The target is a Fis family transcriptional regulator from Corynebacterium, or possibly one domain of it. The site is largely helical, with exposed nonpolar side chains set among many basic ones.

Target sequence: MTRKEAEQTGEPSPAEPREQQPSRVEDLLSATNLLRFESTAPRTLGAKEDAIRAELGISPIRYYQKLNRAIDTPEAMQEFPLLTARLRRKRDSRADRRSGAHSD

Starting design, a 74-residue minibinder: SPDEDALDLLTQIELILPGPPGSEPLIESISDEDLDEFFDDLVSVVKSYPDGEDAIEEAEKRYEEFLKRVEARQ

Computed backbone of the complex, before any changes:
């Protein structure tokens, strides 16, 4: 005997993507969340620093360390392809020189 | 704007400095207070060196000096 549920049409409230804090620290510092944060971060030094501390709970140096790792993940490229590629290019154009091969 | 240009340059510097795997264990051992002081130093660099190549070179120098000072205190 199959059971059939009559479903009342409820219109879900289509809204902008939710900007909610993850419920756990590891979600807060996930590659996807770090890229999302970077994509919407304030465009001034002081405001961005304040946002990093208030929303992520870490120092700016540690944020950028984790962002550097995040941009190497497949999730970052899949969800934020343009931003991830831009950040990789910023890092990698100077990383070759920092290896300091032979011109020092 | 000048503030946005400085932020873009600081972002580039910050991605370069913490990137290599060999530097990570030392950074994890440094206090947040020392890291905040160094971050303020990098902000000063991007405001003092409008040429991005010069700012990056100076930041790398100050990073090496910072790590040496922290190691000497431990």
């Amino acid at each position: 005997m199959t059971r059939k549920e009559a479903e009342q049409t409820g219109e879900p409230s289509p809204a902008e993507p939710r900007e909610q804090q993850p419920s756990r620290v590891e979600d807060l510092l996930s590659a996807t969340n770090l890229l999302r944060f970077e994509s919407t971060a304030p465009r001034t030094l002081g405001a961005k620093e304040d946002a990093i501390r208030a929303e992520l709970g870490i120092s700016p140096i540690r944020y950028y360390q984790k962002l550097n790792r995040a941009i190497d993940t497949p999730e970052a490229m899949q969800e934020f392809p343009l931003l991830t590629a831009r950040l990789r290019r910023k890092r990698d154009s100077r990383a070759d020189r920092r290896s300091g091969a032979h011109s020092d | 704007s000048p503030d946005e240009d400085a932020l873009d340059l600081l972002t580039q510097i910050e991605l370069i400095l913490p990137g290599p795997p060999g530097s990570e264990p030392l950074i994890e051992s440094i206090s947040d207070e020392d890291l905040d002081e160094f971050f303020d130093d990098l902000v000063s660099v991007v405001k003092s060196y409008p040429d991005g190549e010069d700012a990056i070179e100076e930041a790398e120098k100050r990073y090496e000096e910072f790590l040496k000072r922290v190691e000497a205190r431990q």

The binder's first helix lies along target L45, Y64 and L87, while its second and third helices flank target I61 and R62. All structures and effects on binding described here come from computation, not experiment. Each variant is made from, and compared with, the best design so far, called the working design.

## Variant 1: T11G

Incorporating T11G is predicted to reduce affinity. T11, in the binder's first helix, rests against target Y64, which glycine scarcely reaches. The lost packing and glycine's low helix propensity may both contribute. T11 stays.

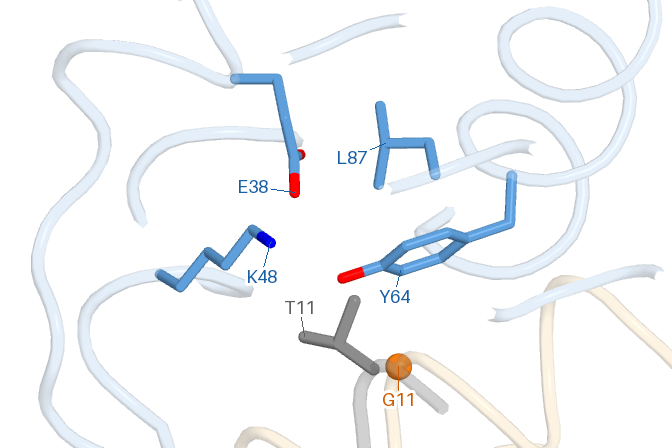
T11G, with the old side chain in gray, the new residue in orange, and target E38, K48, Y64 and L87 in blue. Here and below, any dashes link polar atoms that lie close in one sampled model; the text goes by what most predictions agree on, which may be fewer bonds.

## Variant 2: D36Y

When introduced into this binder, D36Y impairs predicted binding. D36, in the third helix, forms a salt bridge with target R53, whereas tyrosine only grazes R53 and E49. The neutral ring apparently offers little in exchange for the charge pair, and D36 is retained.

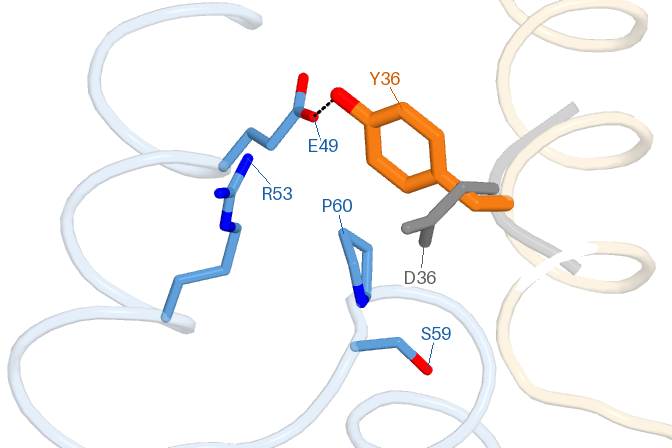
D36Y beside target E49, R53, S59 and P60.

## Variant 3: L15V and S31W

Adding L15V and S31W is expected to make binding much weaker. L15, in the first helix, nestles among target L67, N68, L87 and R91, while the binder's loop residue S31 just brushes target R62. The variant has no reliably modelled binding position, so its contacts are unknown. Valine may be too short or tryptophan too bulky; neither is kept.

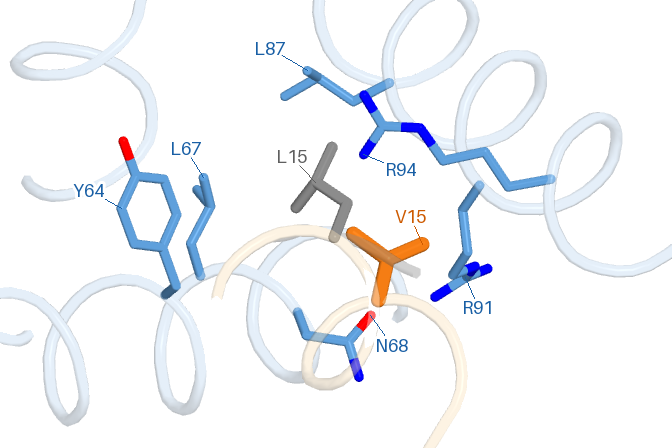
L15V among target Y64, L67, N68, L87, R91 and R94.

## Variant 4: L15S

Predicted affinity after L15S is greatly reduced. Again the binder cannot be placed with confidence, this time after a single mutation. Serine and valine are both shorter than leucine, which suggests that the surface around target L67 and L87 needs leucine's nonpolar reach. L15 stays.

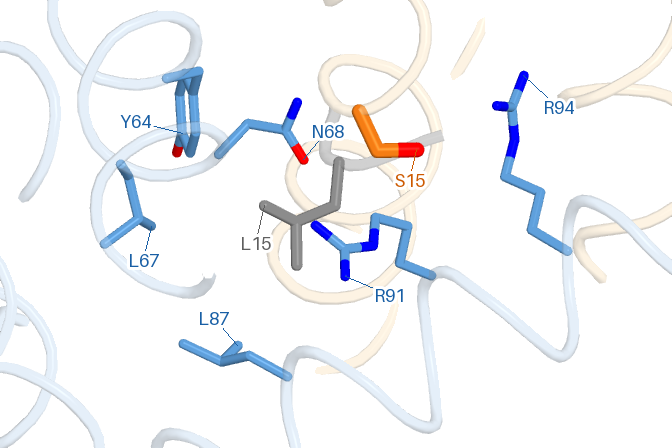
L15S with target L67, N68, L87 and R91.

## Variant 5: L35Y

Incorporating L35Y sharply reduces computed affinity. L35, in the third helix, lies against target I61 and R62; with tyrosine, no dependable bound arrangement emerges. A rigid ring with a polar tip probably fits poorly in the space leucine fills, and the working design is unchanged.

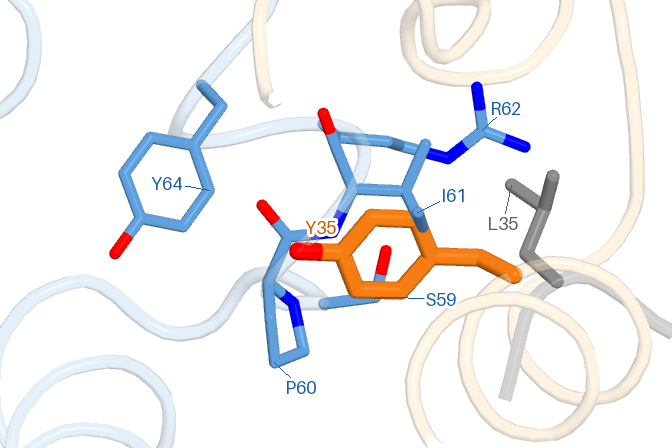
L35Y, superimposed on the working design's pose, near target P60, I61, R62 and Y64.

## Variant 6: L10Y

When introduced into the first helix, L10Y severely impairs predicted binding. Tyrosine meets target L45 just as leucine does, but binder E4, L7 and T11 lose their packing with target R43, K48 and Y64, respectively. The larger ring may preserve its own contact while unseating its neighbours. L10 is retained.

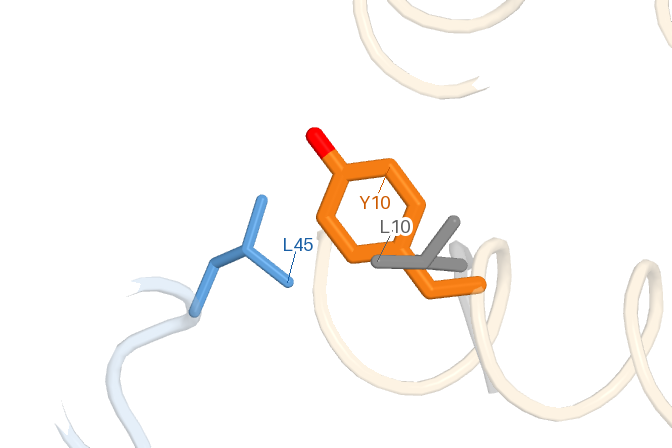
L10Y beside target L45.

## Variant 7: E14W and I56Y

Adding E14W and I56Y is expected to make binding far weaker. In the first helix, tryptophan keeps the glutamate's contact with target Y64 and also reaches I61. In the fourth, tyrosine settles against target R94, which isoleucine hardly meets. Further contacts appear, including a salt bridge from binder E60 to target R98, so the contacts do not explain the result. Both mutations are discarded.

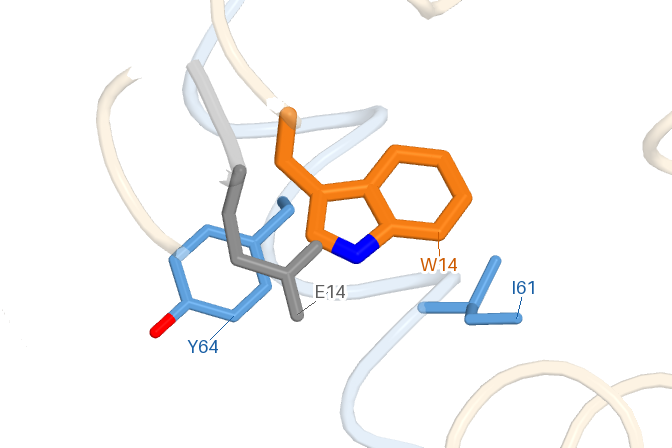
E14W beside target I61 and Y64.

## Variant 8: E14G and P20E

Predicted affinity after E14G and P20E is greatly improved, and both enter the working design. Glycine gives up most of E14's contact with target Y64, and loop position 20 has no lasting target contact as either residue. Elsewhere, binder D3 now meets target T44.

These small changes do not account for so large a gain. Less bulk beside Y64 may help, as may a more flexible, more acidic loop near a basic site, but the two mutations cannot be separated here.

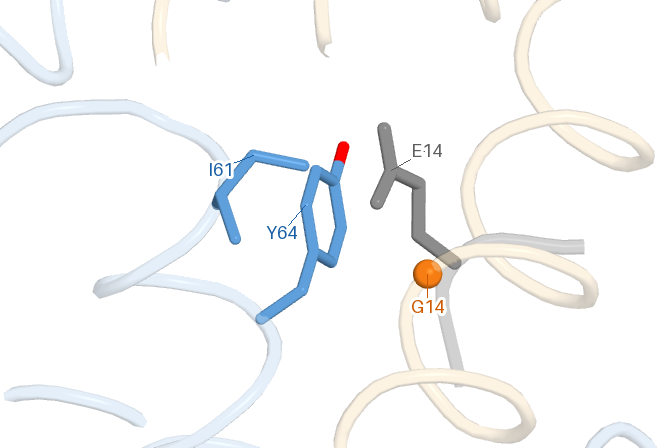
E14G beside target I61 and Y64.

## Variant 9: E24D

Incorporating E24D hardly alters computed affinity. This second-helix position keeps its salt bridge with target R69, and aspartate also hydrogen-bonds to target Q65. Either acid seems able to supply the charge, and the working design keeps E24.

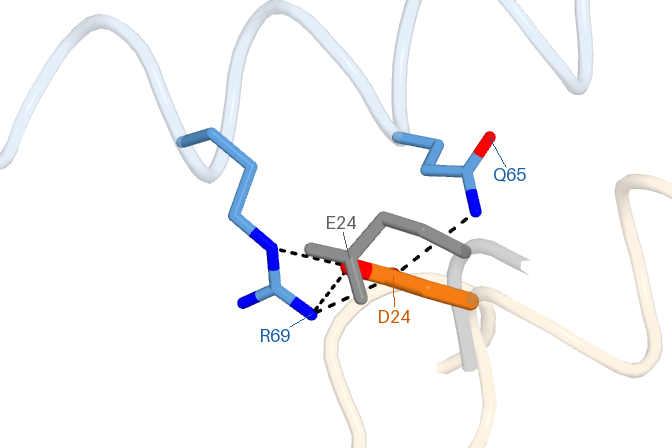
E24D with target Q65 and R69.

## Variant 10: I27E and I30Q

When introduced together, I27E and I30Q severely impair predicted binding. I27, in the second helix, and I30, in the following loop, both hydrogen-bond to target R62 through their backbones. The new residues have the same backbone groups, yet the variant finds no convincing placement. One or both isoleucines may hold this segment in shape, and both stay.

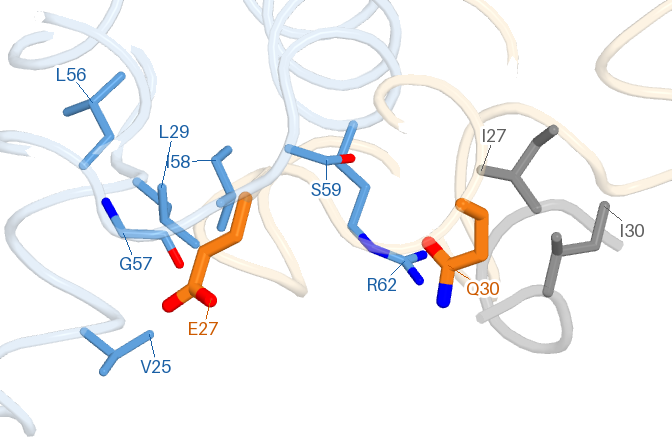
I27E and I30Q, superimposed on the working design's pose, with target residues including I58, S59 and R62.

## Variant 11: G19S

Adding G19S is expected to leave binding about the same. At the end of the first helix, glycine and serine alike only skim target N68, so the added hydroxyl appears to find no firm partner. The mutation is not carried forward.

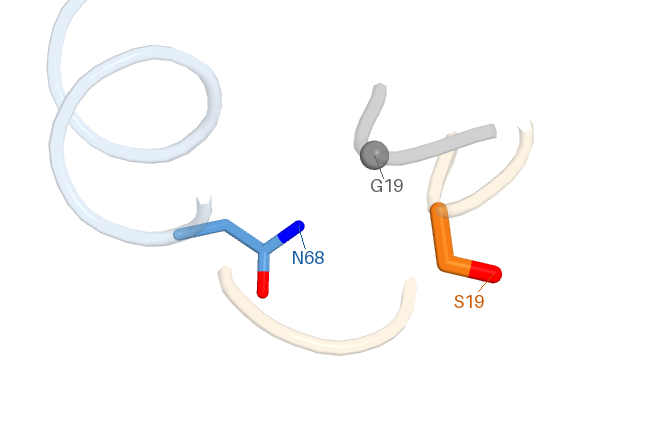
G19S beside target N68.

## Variant 12: P18V

Predicted affinity after P18V is improved, and the mutation joins the working design. P18, late in the first helix, contacts target Q65 through packing and a backbone hydrogen bond. Valine loses that bond but spreads its contact across target Y64, Q65 and N68, while binder I16 comes to rest on target R91. The broader packing plausibly outweighs the loss.

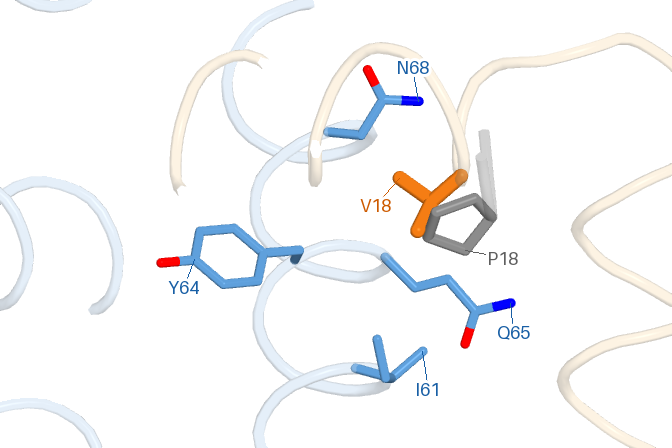
P18V with target I61, Y64, Q65 and N68.

## Variant 13: E4G and D8Y

Incorporating E4G and D8Y is predicted to reduce affinity. These first-helix acids form salt bridges with target R43 and K90, respectively. Glycine makes no lasting contact, and tyrosine leans on K90 without complementing its charge. Losing the charge pairs is the likely cost, though each mutation's share is unknown. Both acids stay.

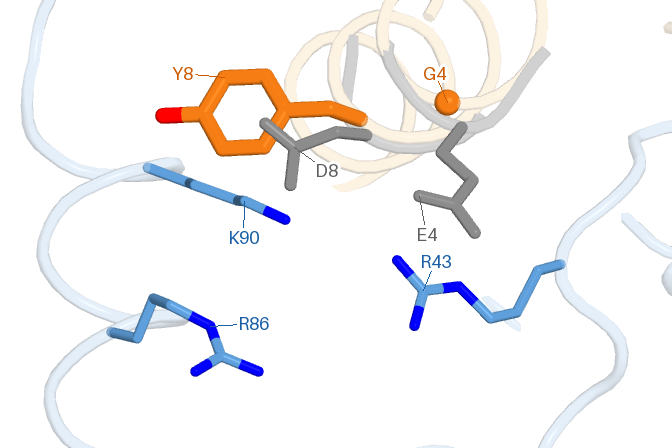
D8Y and E4G with target R43, R86 and K90.

## Variant 14: D3E and I30H

When introduced into this binder, D3E and I30H impair modelled binding. Position 3, in the first helix, remains at the fringe of target R43, and histidine preserves the loop's backbone hydrogen bond to target R62. The contacts offer no clear explanation. As in variant 10, a polar residue at position 30 may support the loop less well, but neither variant isolates it. The pair is discarded.

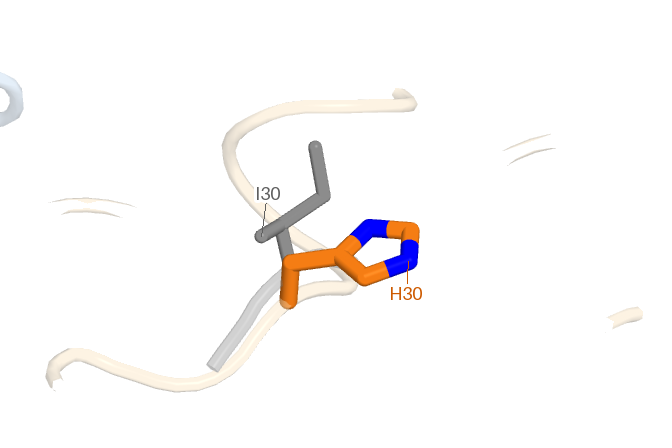
I30H, with no target residue near enough to be drawn.

## Variant 15: G14A and E71A

Adding G14A and E71A should make little difference to predicted binding. The new methyl group at position 14 meets target Y64 while binder V18 loses that contact, perhaps an even trade. Position 71, in the fourth helix, has no steady target partner either way. Neither mutation is adopted.

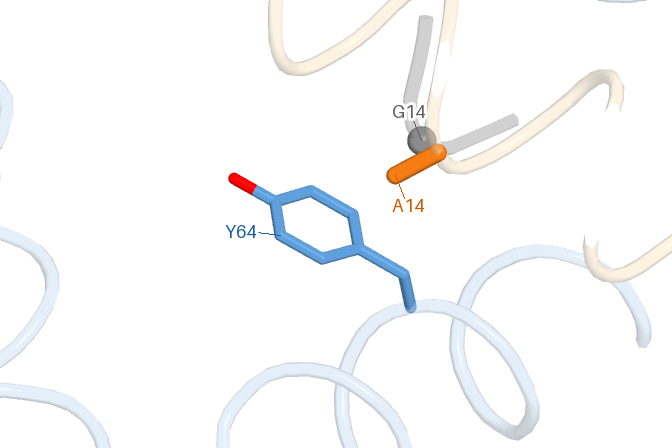
G14A beside target Y64.

## Variant 16: E4D

Computed affinity after E4D is essentially unchanged. The shorter acid loses glutamate's packing and salt bridge with target R43 and now only brushes it. That bridge therefore seems dispensable, at least while a negative charge remains nearby. The working design keeps E4.

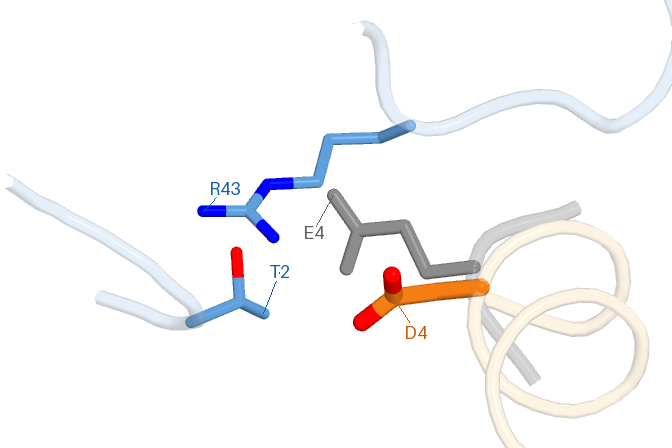
E4D with target T2 and R43.

## Variant 17: L42V

Incorporating L42V is not predicted to alter affinity appreciably. L42, in the third helix, makes only glancing contact with target I61, and valine withdraws from it. There appears to be little to lose at this margin of the interface, and L42 stays.

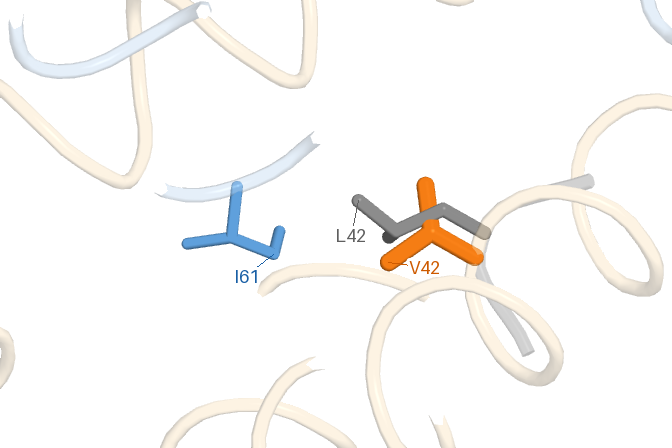
L42V near target I61.

## The resulting design

The best design overall carries E14G, P18V and P20E, and its predicted binding is far better than that of the starting design, with a confidently modelled interface.

Final sequence: SPDEDALDLLTQIGLILVGEPGSEPLIESISDEDLDEFFDDLVSVVKSYPDGEDAIEEAEKRYEEFLKRVEARQ

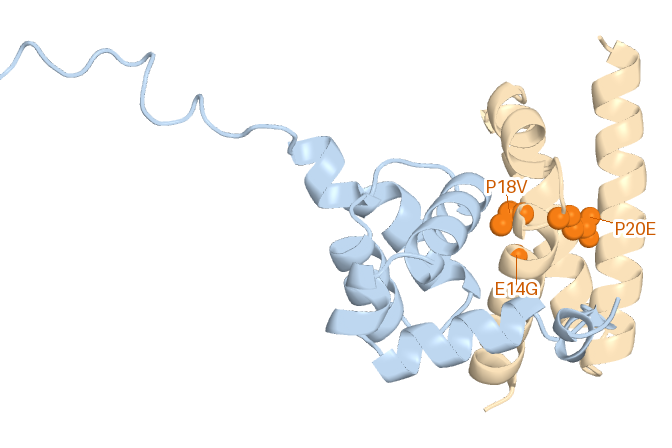
The whole final complex, with the target in pale blue, the binder in pale orange, and side chains that differ from the start as orange spheres.

## What the target asks of a binder

The predictions favor a closely fitted nonpolar centre. Leucine suits binder position 15 against target L67 and L87, position 35 against I61 and R62, and position 10 against L45. Around target Y64, they favor threonine over glycine at 11, valine over proline at 18, and probably a small residue at 14, although that preference is seen only alongside E20. Binder F38 and F39 also cover target I61, but remain untested.

Around this centre, the modelled interface pairs binder acids with target bases: D36 with R53, E24 with R69, D8 with K90 and D32 with R62. The evidence is most direct for D36, while position 24 accepts either acid. Modest changes at positions 4, 19 and 42 make little predicted difference.

The predictions disfavor shortening L15, placing tyrosine at 10 or 35, and trading salt-bridging acids for neutral rings. Less certainly, they disfavor polar replacements for I27 and I30, whose backbones hold target R62. Added aromatic bulk deserves particular caution: every variant that introduces tyrosine or tryptophan is predicted to bind less well, even when it gains contacts.